# Interface mutations in a minibinder designed against Alba

The target was the DNA/RNA-binding protein Alba from Methanococcaceae.

Target sequence: MGANMTNSIYIGSKGTMNYVNAVMTLFNDPSVKEVILKARGKAIIKAIDVEEVLKNRVLTSVKVQNITLGTEILKNNTGKEINVSTIEIILINEETE

Starting binder sequence: DSEKLYKAARKVMEKNGISEALTNKEKLKEIKNDEEKQFDYFIENFRLIIKNLKKIQPITPKEYVRIFLFLYNFLEDQLKKLQ

This is the structural model for those sequences.
């Protein structure tokens, strides 16, 4: 997990503050126009927390451009298929530079 | 350009007790292992910096990002010193 893609962040077990900082680090790069938060399962709640904090408390120029909901089919340790909900949240920073 | 921004932010932190709050070892020990409390403490102090800095200069979206990262690194360093 992490920022292996230049503008995507996979939300995992780290605290909300870490992900907010990761978003801000990406937006510090002037070539970055979009940041994508990707989460599945219980991490979806944290992804929403990250974006609401950014939008409402940290960087008011941030907008949620798009949200995509989906399902991934995963296999557990026994090979049983389970359905896991997914979210992708596209954030833009409307800067006037 | 960034140097003027950081100098102004440091002055605001000193004048408004934010530097003292973020270096207070008793408070840092309280929040060291509680990510929710760290988050709340960071955001409260970041917003105080922004509120007071806005009184003396405009702040662009890019400057918000830079102040955020500046404060994040500062708090992270203070928390490391407790180890």
């Amino acid at each position: 997990m992490g920022a292996n893609m230049t503008n995507s962040i996979y939300i995992g077990s780290k605290g909300t503050m870490n992900y907010v900082n990761a978003v801000m680090t990406l937006f510090n790069d002037p070539s970055v126009k979009e940041v994508i938060l990707k989460a599945r399962g219980k991490a979806i709640i944290k992804a929403i927390d990250v974006e609401e904090v950014l939008k409402n408390r940290v960087l008011t120029s941030v907008k949620v451009q798009n949200i995509t909901l989906g399902t991934e089919i995963l296999k557990n340790n026994t090979g049983k298929e389970i359905n896991v909900s997914t979210i992708e949240i596209i954030l833009i920073n409307e800067e006037t530079e | 350009d960034s140097e003027k921004l950081y100098k102004a932010a440091r002055k605001v932190m000193e004048k408004n007790g934010i530097s003292e709050a973020l270096t207070n070892k008793e408070k840092l020990k309280e929040i060291k292992n509680d990510e929710e409390k760290q988050f709340d403490y960071f955001i409260e102090n970041f917003r105080l910096i922004i509120k007071n800095l806005k009184k003396i200069q405009p702040i662009t979206p890019k400057e918000y990002v830079r102040i955020f990262l500046f404060l994040y690194n500062f708090l992270e360093d203070q928390l490391k010193k407790l180890q």

All structures and binding effects described here were computed, not measured, and may be in error.

## Binder helix 4

Step 1 introduced F42M, which was predicted to make binding stronger. The starting design could not be placed on the target with confidence, whereas the variant had a defined pose in which M42, on binder helix 4, lay against M17 in a target helix. A flexible methionine may fit beside that residue more easily than a rigid ring, although there were no reliable F42 contacts for comparison. This variant became the parent sequence, the background for subsequent mutations.

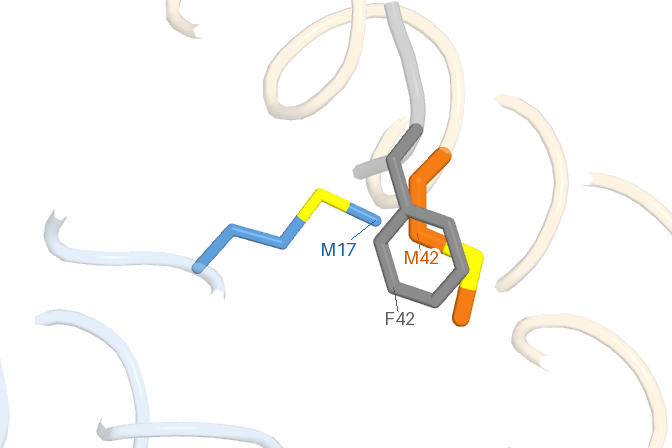
F42M beside target M17, with the old side chain in gray, the new one in orange and the target in blue. Throughout, dashed lines are the polar contacts of just the one model drawn; the text follows the consensus of the predictions, so the two can differ.

In step 2, with F46L and R47K together, predicted binding worsened. In the parent sequence, both on helix 4, F46 rested against target V58 and R47 sat near the like charge of target R57. The variant had no reliable pose. Leucine offers less nonpolar surface than phenylalanine, and lysine keeps the positive charge, so the pair may have weakened packing without relieving any repulsion. Their effects could not be separated, and neither was kept.

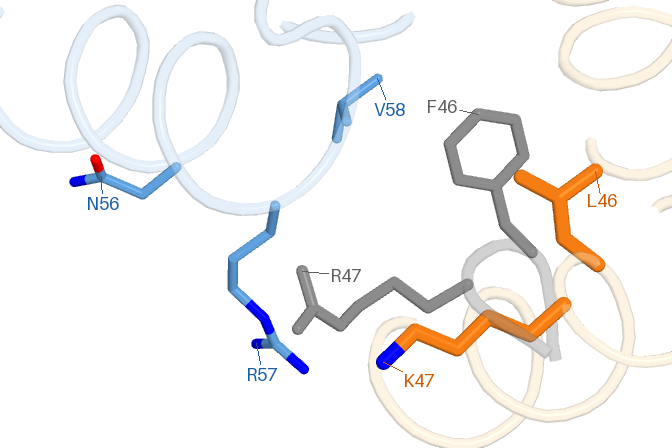
F46L and R47K with target N56, R57 and V58.

## Binder positions 39, 68 and 69

Step 3 combined F68D and L69F, which conferred greatly diminished predicted binding relative to the parent sequence. On binder helix 5, F68 had covered the nonpolar target residues V20, M24 and V58, while L69 had met target M24, T25 and N28. The variant could not be confidently positioned. Burying an aspartate against a nonpolar patch is generally costly, and a ring at position 69 may have been too bulky, so either mutation could have contributed. Both were discarded.

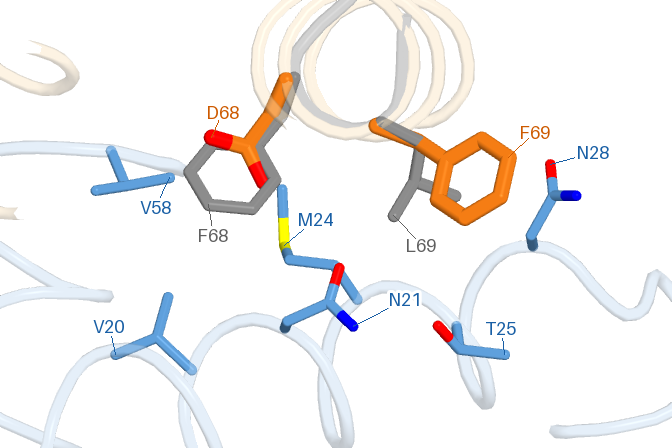
F68D and L69F, laid onto the earlier design's pose, with target V20, N21, M24, T25, N28 and V58.

Following F39A in step 4, the modelled complex was about equally stable. F39, on helix 4, had reached target T16, M17, V20 and V53, of which alanine retained only M17. Elsewhere, binder I43 gained contact with target V58, and binder R47 formed a hydrogen bond to the backbone of target R57. These gains may have offset the loss of the ring. The parent sequence was unchanged.

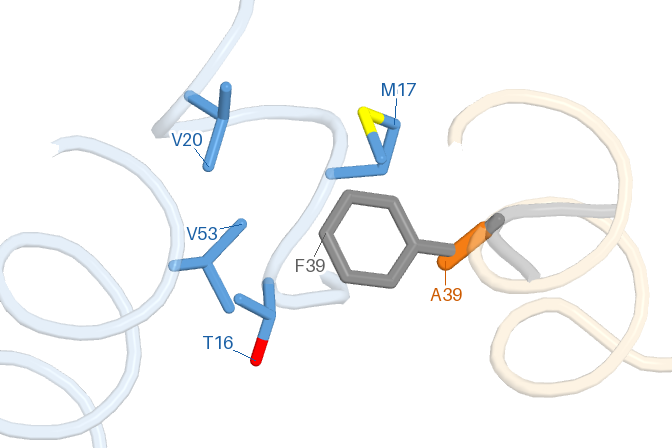
F39A with target T16, M17, V20 and V53.

Step 5 tested L69N, which was predicted to make binding much weaker. Leucine had fitted against M24, T25 and N28 on the target helix, and with asparagine no dependable pose remained. Asparagine is fairly close to leucine in shape, but its amide is costly to remove from water and was probably a poor replacement for a hydrocarbon next to target M24. L69 was retained.

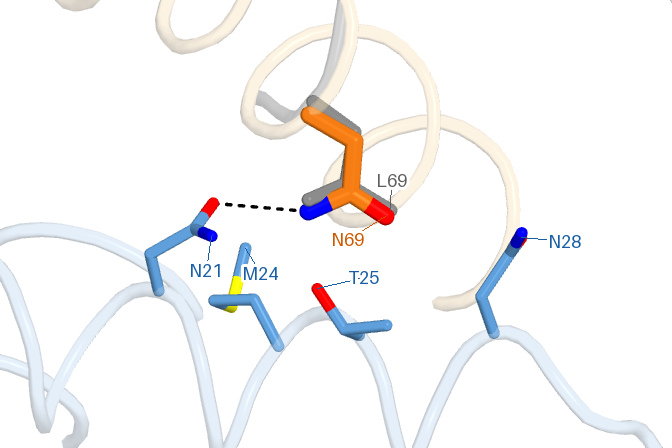
L69N with target N21, M24, T25 and N28.

With L69K in step 6, computed binding worsened. The leucine's contacts with target M24, T25 and N28 gave way to an uncertain placement of the binder. None of those target residues carries a negative charge that could compensate a partly buried lysine, which may account for the loss. The contacts did not show why the penalty was smaller than with asparagine. The mutation was not carried forward.

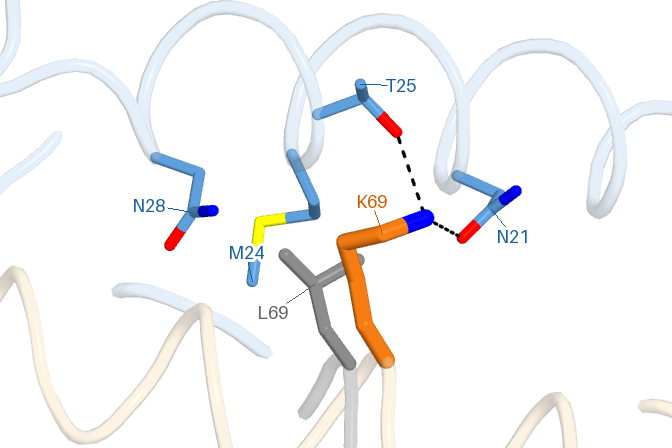
L69K with target N21, M24, T25 and N28.

## Side chains facing the target helices

In step 7, F46M and F68M together conferred diminished predicted binding, judged against the parent sequence. Both binder rings had touched target V58, and F68 had also extended over target V20 and M24. The double variant lacked a trustworthy pose. Because methionine is also nonpolar, the result suggested that the breadth or rigidity of a ring mattered at one or both positions. Both phenylalanines stayed.

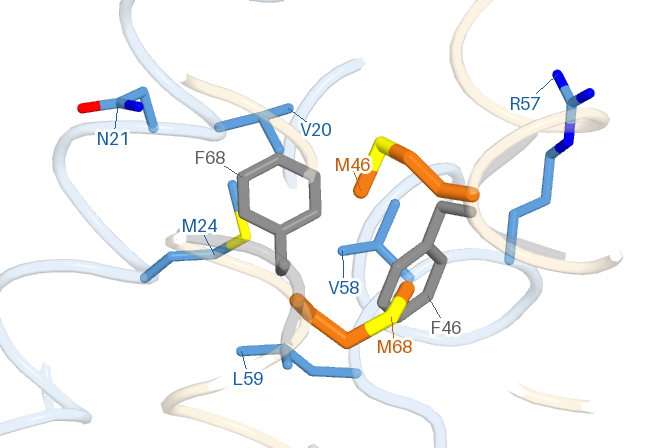
F68M and F46M with target V20, N21, M24, R57, V58 and L59.

Following V65W in step 8, the complex was predicted to be far less stable. V65, on helix 5, had nestled among target M24, F27, N28 and the loop residue L59. With tryptophan, the binder's position became uncertain. The indole was probably too large for a site that had accommodated valine, and may have held the surrounding surfaces apart. The mutation was dropped.

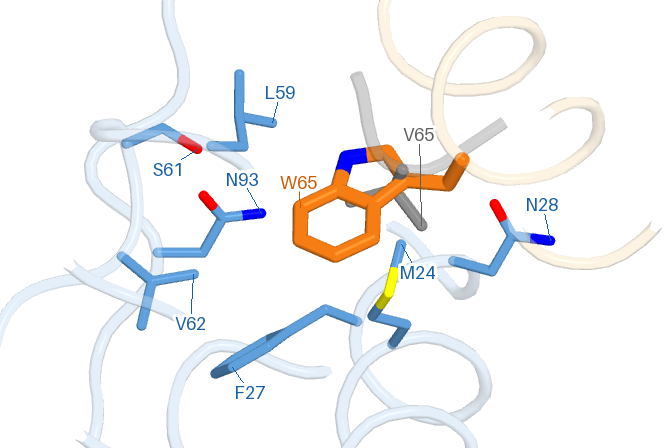
V65W with target M24, F27, N28, L59, S61, V62 and N93.

Step 9 introduced F46M alone, which on this prediction would make binding weaker. The F46 ring had leaned on target V58, and no reliable contacts could be assigned to its replacement. This mutation was thus sufficient for a loss, leaving the contribution of F68M in step 7 unresolved. Together with step 2, the result was consistent with a preference for an aromatic ring at position 46, and F46 was kept.

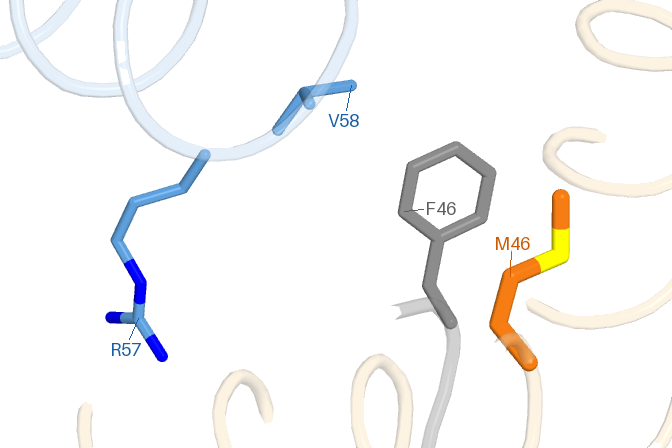
F46M with target R57 and V58.

With L69M in step 10, predicted binding worsened sharply. Whereas leucine had sat against target M24, T25 and N28, methionine left the complex without a well-defined arrangement. Polarity alone therefore could not explain the sensitivity of this position. The site more likely favored a side chain that was both nonpolar and compactly branched. The parent sequence was retained.

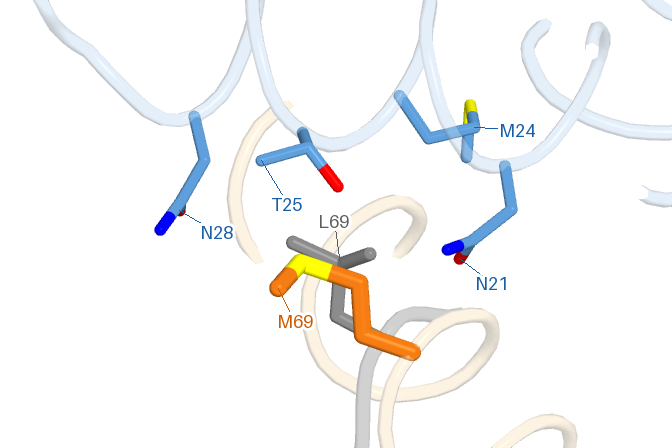
L69M with target N21, M24, T25 and N28.

Step 11 paired F39M with V65I, which conferred improved predicted binding relative to the parent sequence. Binder M39 kept the phenylalanine's contacts with target T16, M17 and V53 but lost V20. Binder I65 met the same target residues as valine: M24, F27, N28 and L59. Along helix 4, D40 gained a salt bridge with target R57, I43 gained contact with target V58, and R47 formed a hydrogen bond to the R57 backbone.

The I43 and R47 gains had also accompanied F39A, suggesting that removing the ring at position 39 let helix 4 settle differently. The extra carbon of isoleucine may also have filled its site more completely without the bulk of tryptophan. Neither mutation was tested alone, so the credit could not be divided. Both entered the parent sequence alongside F42M.

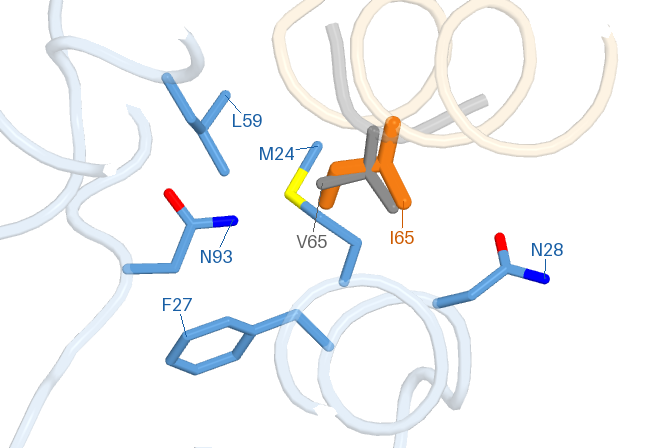
V65I with target M24, F27, N28, L59 and N93.

Following L69F in step 12, the computed complex was far less stable than that of the updated parent sequence. L69 had still contacted target M24, T25 and N28, and the phenylalanine variant could not be placed reliably. A broad ring apparently did not suit this helical surface, despite being nonpolar. L69F might therefore have been enough to cause the loss in step 3, although the background differed and F68D was never isolated. Leucine was kept.

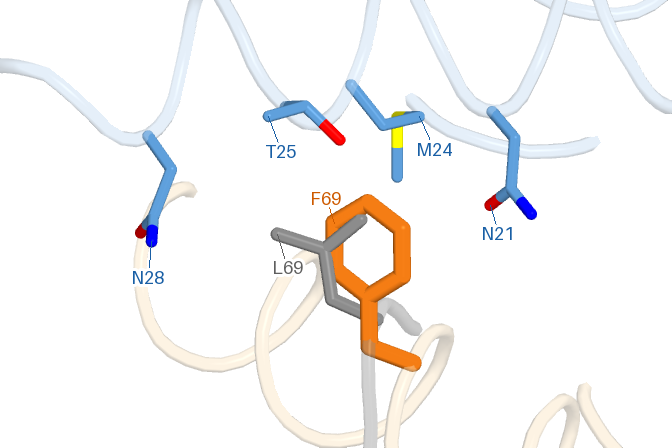
L69F with target N21, M24, T25 and N28.

## The target surfaces around L59, R57 and N21

Step 13 introduced Y64Q, which was predicted to make binding much stronger. Tyrosine and glutamine at this helix 5 position both touched the target loop residue L59, so the contacts did not explain the gain. One possibility was that a slimmer, flexible polar side chain was easier to accommodate beside the loop. Y64Q was incorporated into the parent sequence.

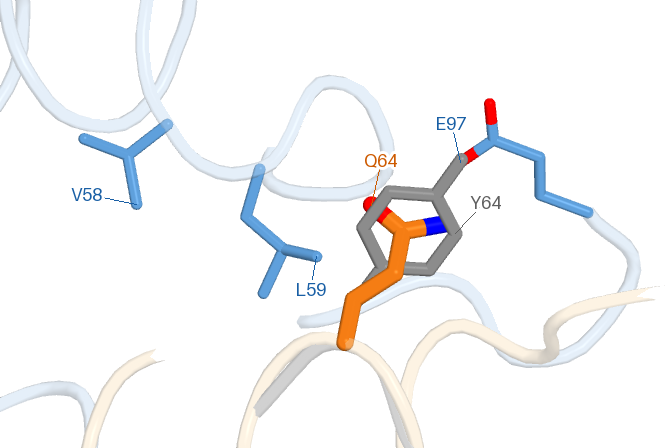
Y64Q with target V58, L59 and E97.

With E44D and Y72N in step 14, predicted binding held at about the same level. On helix 4, aspartate preserved the salt bridge that E44 had made with target R57. On helix 5, Y72 had lain against target M17 and N21 and formed a hydrogen bond to N18, whereas N72 made a hydrogen bond to N21 instead. Binder R47 gained contact with target R57, and binder F68 lost contact with target N21. Both positions appeared tolerant, although opposing effects could have cancelled. Neither mutation was adopted.

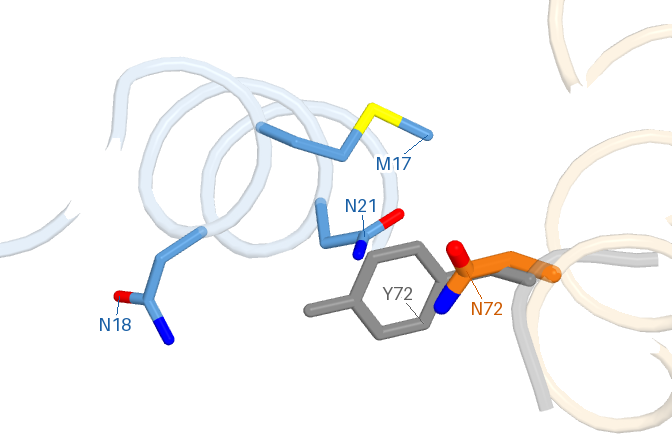
Y72N with target M17, N18 and N21.

In step 15, I43E conferred greatly diminished predicted binding compared with the parent sequence. I43, on helix 4, had spanned target M17, R57 and V58. Glutamate still touched R57 and formed a salt bridge with it, but no longer reached M17 or V58. Binder D40 lost its own salt bridge to R57, and binder R47 came close to that residue's like charge. Binder Q64 and F68 also lost contact with target L59 and M17, respectively, while binder E35 gained contact with target G15. The new ion pair seemed merely to replace an existing one, at the expense of nonpolar packing. I43 was retained.

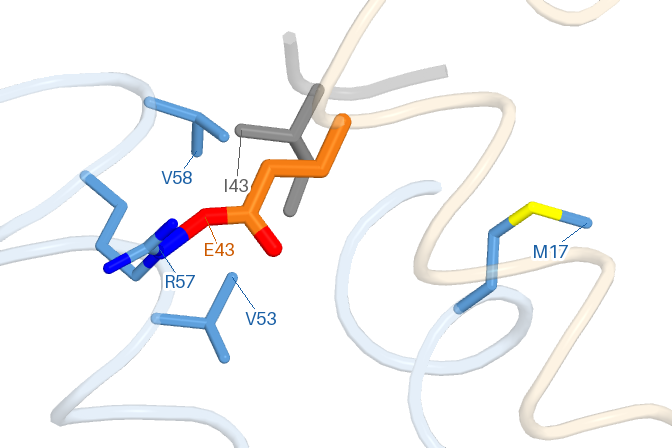
I43E with target M17, V53, R57 and V58.

Following L69Q in step 16, the modelled complex was far less stable. Glutamine formed a hydrogen bond to target T25 but lost the close packing that leucine had made with target M24, T25 and N28. The polar bond apparently could not compensate for that fit, in keeping with the other substitutions at this position. The mutation was discarded.

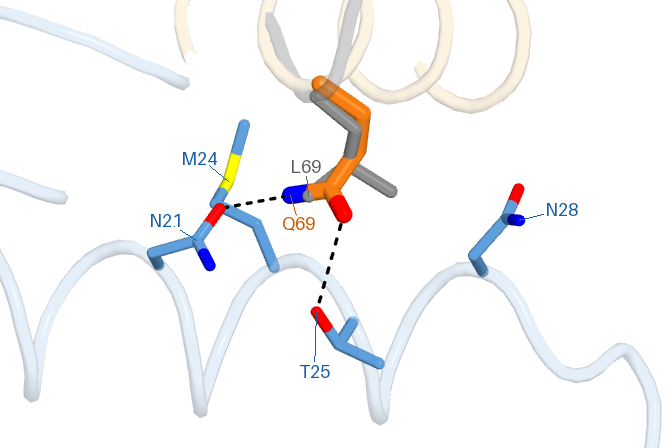
L69Q with target N21, M24, T25 and N28.

## The interface as a whole

The best design in the series was that of step 13, carrying F39M, F42M, Y64Q and V65I. It was predicted to bind far better than the starting design, and its interface was modelled with confidence.

Final binder sequence: DSEKLYKAARKVMEKNGISEALTNKEKLKEIKNDEEKQMDYMIENFRLIIKNLKKIQPITPKEQIRIFLFLYNFLEDQLKKLQ

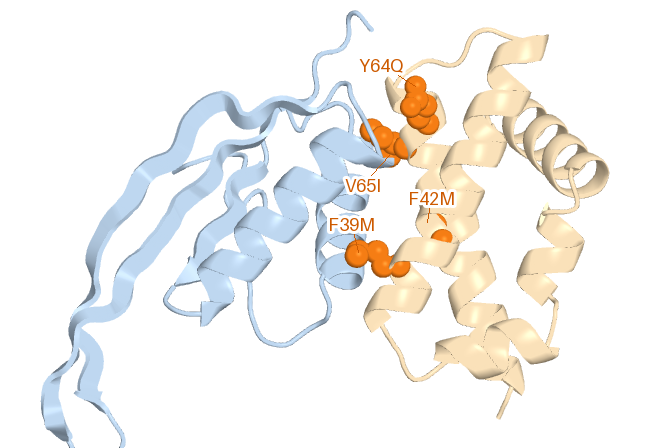
The whole final complex, with the target in pale blue, the binder in pale orange and the side chains that differ from the start as orange spheres.

The predictions favored a binder whose helices 4 and 5 covered the target's nonpolar surface at M17, V20, M24, F27, V58 and L59 with closely fitted side chains. Binder position 69 called for leucine, which outperformed asparagine, glutamine, lysine, methionine and phenylalanine. Isoleucine was favored at position 43 and phenylalanine at 46. F68 lay across much of the same surface, although it was only ever mutated in combination. Position 65 suited a modest branched residue, isoleucine or valine. Methionine was preferred to phenylalanine at 42 and, when paired with I65, at 39, both beside target M17.

Around this core, the predictions favored glutamine over tyrosine at binder position 64. Target R57 was engaged by the acidic binder residues D40 and E44, and through its backbone by R47, while positions 44 and 72 tolerated a joint change to shorter polar side chains. The changes to avoid, on these predictions, were large rings at 65 or 69, loss of the ring at 46, and charged or polar residues in the nonpolar core, even where they offered a new salt bridge or hydrogen bond.